# Interface mutations in a minibinder against a Yersinia lytic transglycosylase domain-containing protein

A proline on a target helix marked the binding site, lying between a loop and a nonpolar patch edged with glutamates. The target was a lytic transglycosylase domain-containing protein from Yersinia, and the binder was a helical miniprotein of 66 residues.

Target sequence: MPEIILEAIIINESGGKPDARNINKNGSHDYGLMQINTINIDPLKSQGIIKNKQALMQPCTNIEAGAYLLSQKFKKHGYSWRAVGAYHSETAHYRDKYASKIMKIVNSGPDFAQRNASLLRSTPTY

Starting binder: MTPAGFSALYSRFVAEVRRRGRLTPRAERRFRRLQREFRRMPARDKFSVRIVLRYAERAVRAYRNA

Binder helices 1 and 3 met at target Pro59. Each variant was made from, and compared with, the best design so far, called the baseline. All structures, and every gain, loss or tie described here, were computed rather than measured.

## Y63W

With Y63W, predicted association with the target seemed to hold. Tyr63, late in binder helix 3, had grazed target Leu120, whereas tryptophan lay against target Arg121. The larger ring apparently offered no net advantage at this edge, and the starting design remained the baseline.

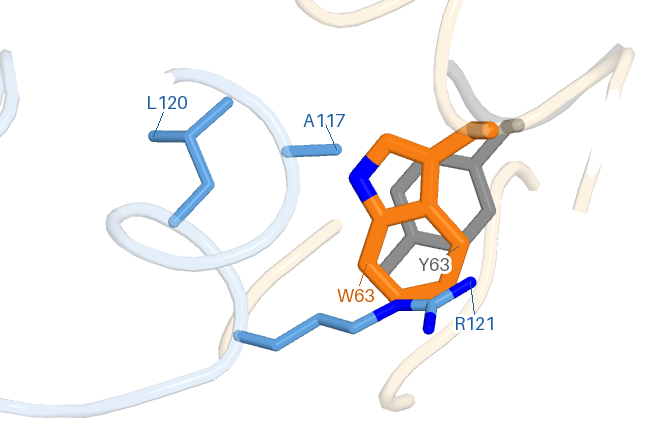
Y63W near target Ala117, Leu120 and Arg121, with the old side chain gray, the new one orange and target residues blue. The close-ups each come from a single predicted structure, whose polar contacts are dashed; the text counts only contacts that most of the models share.

## Y10E + A62S

Y10E + A62S was predicted to impair binding severely and was dropped. Binder Tyr10 had rested against target Pro18 and Pro59 and hydrogen-bonded to the Gly16 backbone, while binder Ala62 had touched target Ala117. The variant could not be placed reliably. Losing an aromatic ring suited to proline surfaces was a plausible cause, although neither mutation was tested alone.

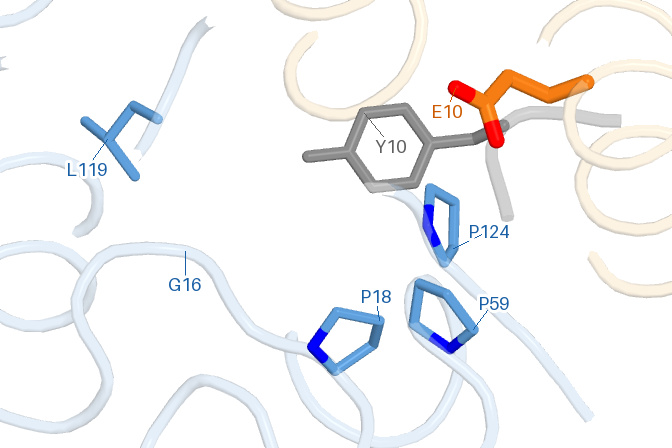
Y10E with target Gly16, Pro18 and Pro59.

## R18S + F47H

Our calculations indicated that R18S + F47H disfavored complex formation, so the baseline stood. Binder Ser18 lost the arginine's contact with target Lys17. In helix 3, Phe47 had covered target Met1, Glu3, Leu6 and Ala67, but histidine only brushed Glu3. Uncovering this largely nonpolar patch may have outweighed any relief of charge repulsion at Lys17.

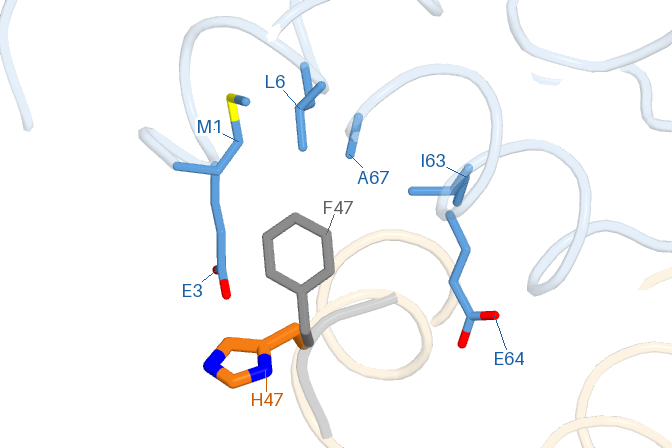
F47H with target Met1, Glu3, Leu6 and Ala67.

## R18M + S48N

With R18M + S48N, modelled association deteriorated sharply, and the pair was discarded. No dependable bound arrangement emerged. Binder Ser48 had fitted against target Cys60, Ile63 and Glu64, hydrogen-bonding to the last, and asparagine may have been too large there. The effect of methionine beside target Lys17 could not be separated out.

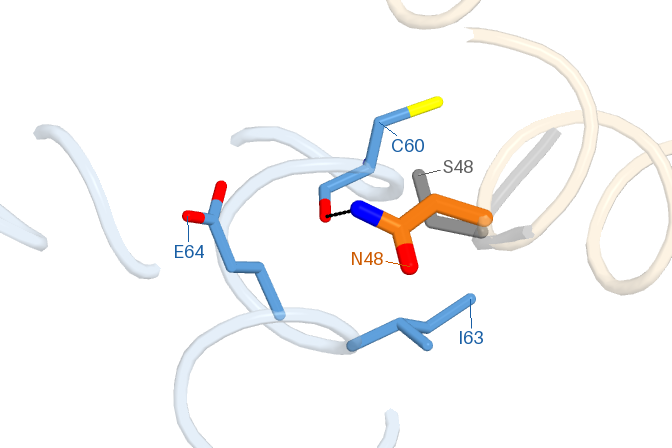
S48N with target Cys60, Ile63 and Glu64.

## F47K + R54K

F47K + R54K probably impaired binding, according to the model, and was not kept. Binder Lys47, like histidine before it, made only glancing contact with target Glu3. Binder Lys54 preserved the salt bridges to target Glu3 and Glu7 but lost arginine's close fit against Glu7. Charge pairing alone apparently did not make up for the lost packing.

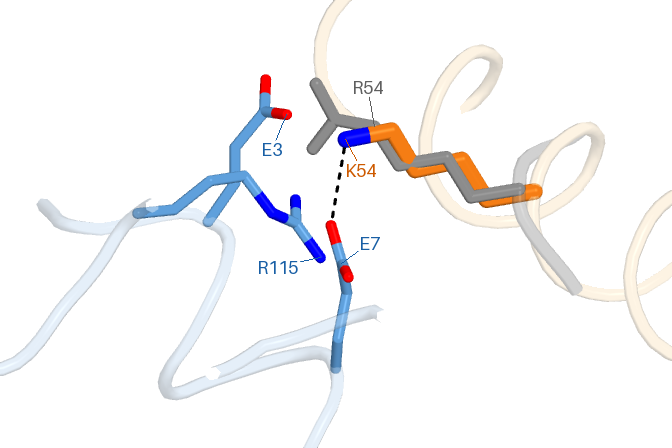
R54K with target Glu3, Glu7 and Arg115.

## A59P

Our calculations indicated that A59P strongly disfavored complex formation, leaving the baseline unchanged. Binder Ala59 had only skimmed target Asn116 and Leu120. Proline made no lasting contact, and binder Arg58 parted from target Phe112. Because proline lacks a backbone amide hydrogen, it may have distorted helix 3.

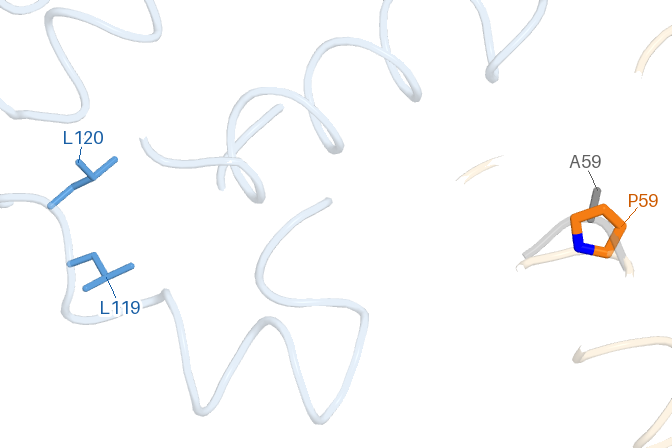
A59P with target Leu119 and Leu120.

## A15R

With A15R, predicted association improved, and this variant became the baseline. Neither alanine nor arginine at this helix 1 position engaged the target consistently, and binder Arg58 lost its salt bridge to target Glu7. The contacts did not explain the gain.

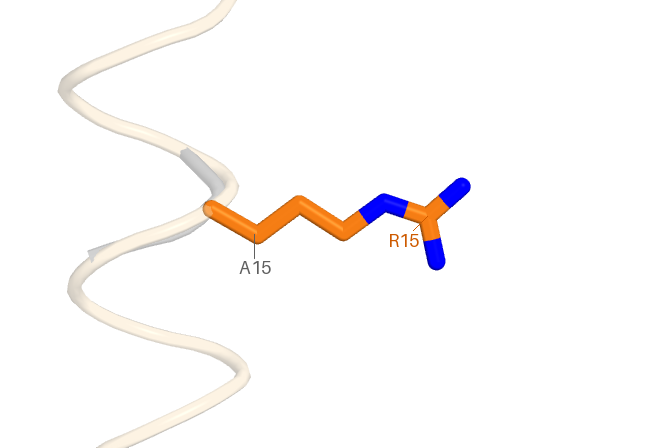
A15R, with no target residue near enough to draw.

## P3S

P3S was expected to weaken binding and was set aside. Both residues contacted target Cys60 from the start of binder helix 1, and binder Arg58 regained its bridge to target Glu7. Proline's rigidity may have mattered, but the contacts offered no clear cause.

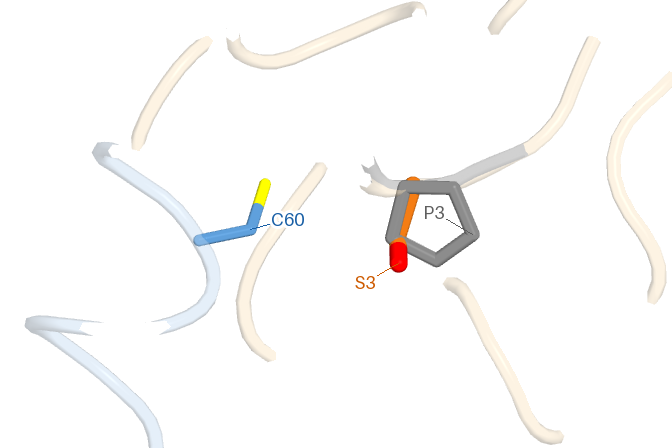
P3S with target Cys60.

## R54H

Our calculations indicated that R54H greatly disfavored complex formation, so arginine stayed. Binder Arg54 had formed a salt bridge with target Glu7, despite lying near target Arg115. Histidine touched Glu7 and hydrogen-bonded to it, but this shorter, mostly neutral side chain seemed a poor substitute for an ion pair.

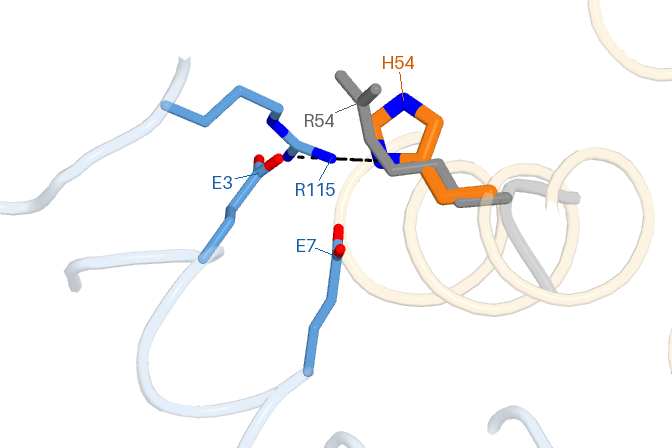
R54H with target Glu3, Glu7 and Arg115.

## Y10V + F47R

With Y10V + F47R, computed association fell steeply, and neither mutation was retained. The binder's position became uncertain. Valine presumably could not reproduce Tyr10's reach to target Gly16, Pro18 and Pro59, while arginine put a charge where Phe47 had met target Leu6 and Ala67. Either change could have been responsible.

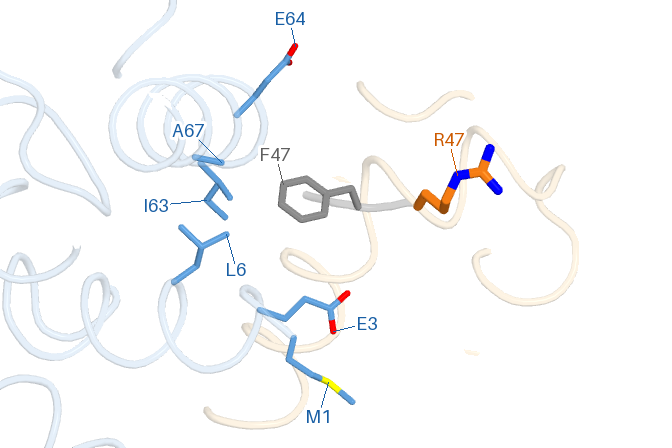
F47R with target Met1, Glu3, Leu6, Glu64 and Ala67.

## V52I

V52I was predicted to impair binding substantially and was rejected. Binder Val52 had sat against target Pro59, and isoleucine also reached Cys60 and Ile63. Meanwhile, binder Arg58 switched its salt bridge from target Asp111 to Glu7. The extra carbon may have overfilled a snug space and shifted the helix, so added contact need not mean a better fit.

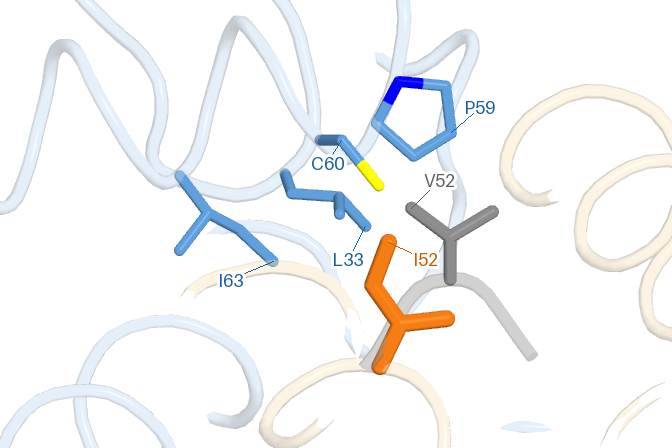
V52I with target Leu33, Pro59, Cys60 and Ile63.

## R61K

Our calculations indicated that R61K strongly disfavored complex formation, and it was not adopted. Arg61 in binder helix 3 had paired with target Asp111, whereas lysine found no stable partner. Binder Arg58 again exchanged Asp111 for Glu7. Since the charge was unchanged, arginine's reach and branched tip probably mattered.

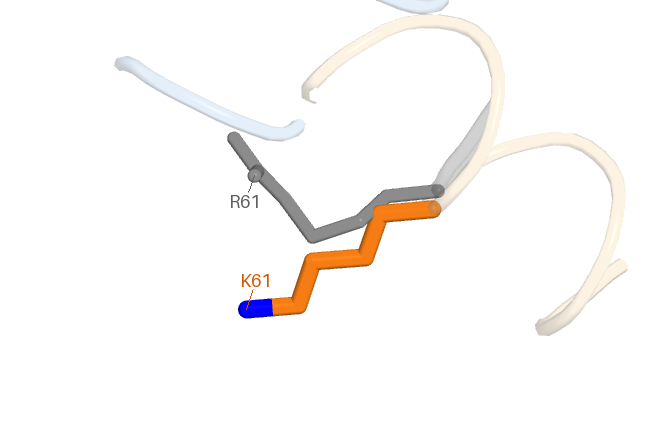
R61K, with the old binder overlaid on the new pose and no target residue near enough to draw.

## R61Q

With R61Q, predicted association declined, and Arg61 was again retained. Neutral glutamine also lost contact with target Asp111. Binder Arg58 gained a bridge to target Glu7 and approached target Arg115, but kept its link to Asp111, perhaps explaining why the loss was smaller than with lysine.

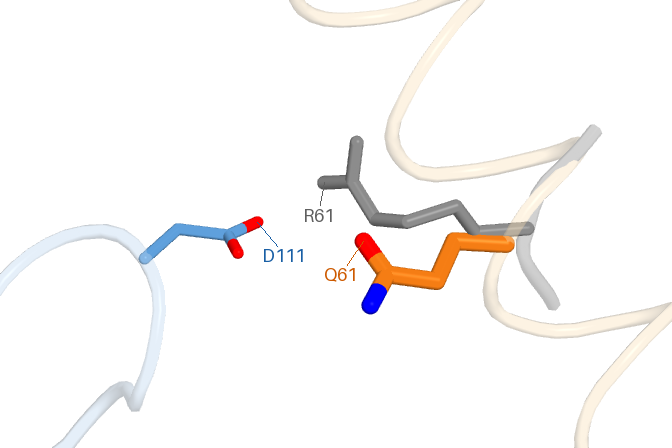
R61Q with target Asp111.

## R18E + A43G

R18E + A43G probably improved binding, by the model's estimate, and both joined A15R in the baseline. Binder Arg18 had paired with target Asp19 but lay beside the similarly charged Lys17. Glutamate formed a salt bridge with Lys17, while binder Arg15 took over Asp19. Binder Phe47 also traded target Met1 for Ile63. Better charge matching was the likely explanation, although a contribution from Gly43, in a binder loop without persistent target contact, could not be excluded.

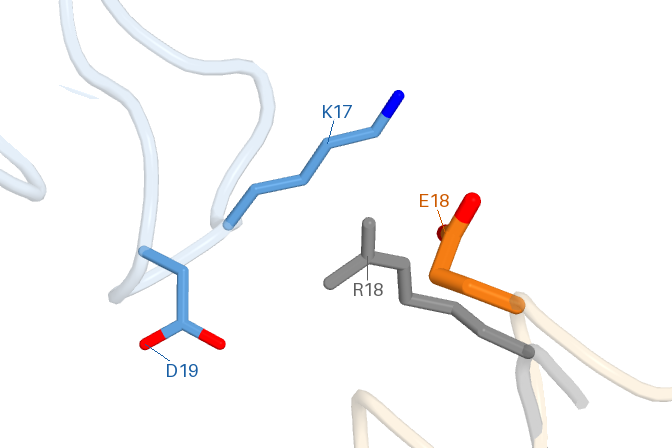
R18E with target Lys17 and Asp19.

## P3M

Our calculations indicated that P3M was roughly neutral toward complex formation, so proline remained. Binder Pro3 now only grazed target Cys60, and methionine lightly touched Cys60 and Glu64. The longer side chain apparently buried too little surface to help.

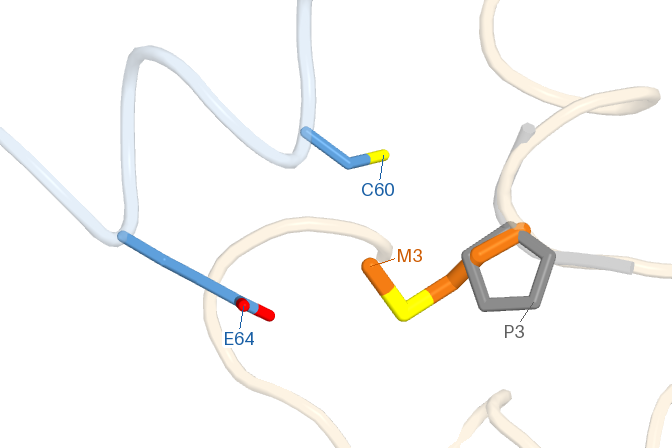
P3M with target Cys60 and Glu64.

## S11F

With S11F, modelled association deteriorated markedly, and serine was kept. Ser11 in binder helix 1 had made faint contact with target Pro18 and Pro59, whereas phenylalanine pressed against Pro18 and Asp19. The bulky ring may have crowded this target loop.

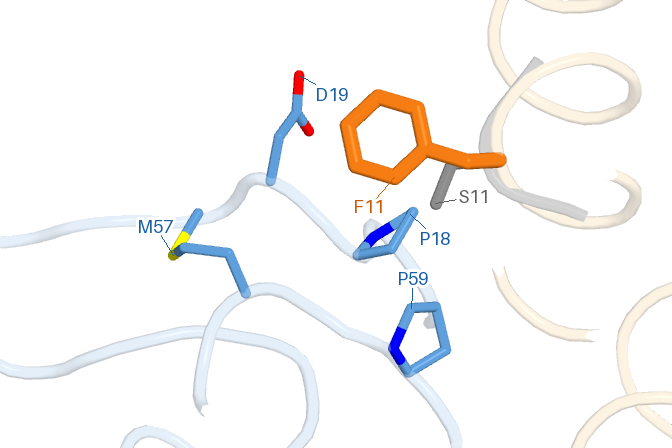
S11F with target Pro18, Asp19, Met57 and Pro59.

## Y55M

Y55M was predicted to improve binding and entered the baseline. Tyr55 in binder helix 3 had contacted target Glu7, Ile10, Ile11 and Gly16, with hydrogen bonds to the Glu7 and Ile11 backbone. Methionine lay against only Glu7 and Ile10, and binder Arg58 moved from target Phe112 to Ile11. A flexible nonpolar chain may have fitted well enough to offset the lost hydrogen bonds.

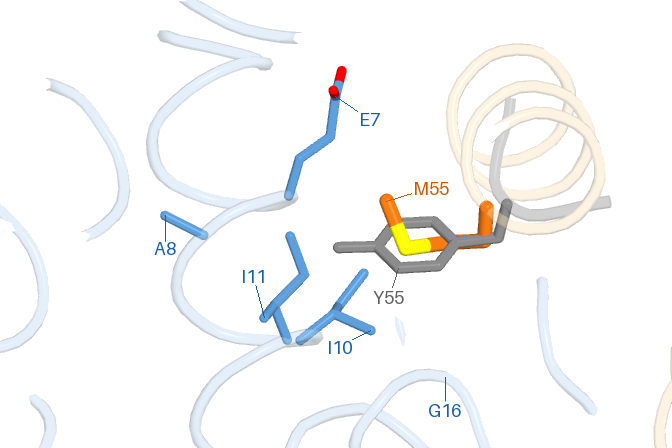
Y55M with target Glu7, Ile10, Ile11 and Gly16.

## A15R + R18E + A43G + Y55M

The best design overall carried these four mutations. It was predicted to bind far better than the starting design, with a confidently modelled interface.

Final binder: MTPAGFSALYSRFVREVERRGRLTPRAERRFRRLQREFRRMPGRDKFSVRIVLRMAERAVRAYRNA

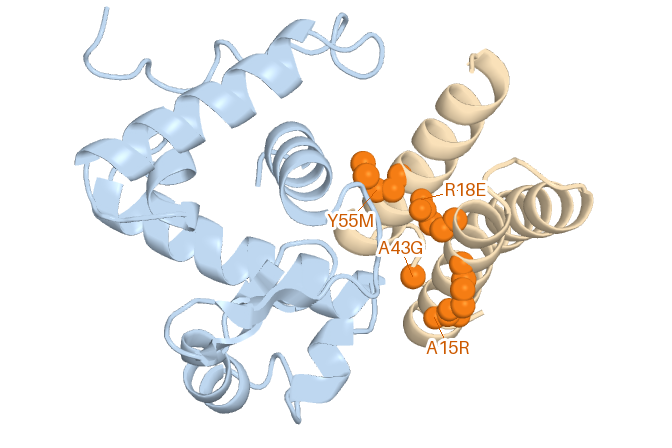
The whole final complex, with the target pale blue, the binder pale orange and the side chains that differ from the start as orange spheres.

## Preferences of the site

The predictions favored a closely fitted, largely nonpolar core. Binder Tyr10 covered target Pro18 and Pro59, binder Phe47 and Ile51 covered target Leu6 and Ile63, and methionine was preferred to tyrosine at binder position 55. Support for the rings at positions 10 and 47, and for a small Ser48, came only from paired mutations.

Around this core, the models favored complementary charges: binder Arg15 and Glu18 opposite target Asp19 and Lys17, binder Arg54 opposite target Glu7, and binder Arg58 and Arg61 opposite target Asp111. Within the binder, they argued against extra bulk at Ser11 or Val52, shorter replacements for Arg54 or Arg61, serine in place of Pro3, and proline inside helix 3.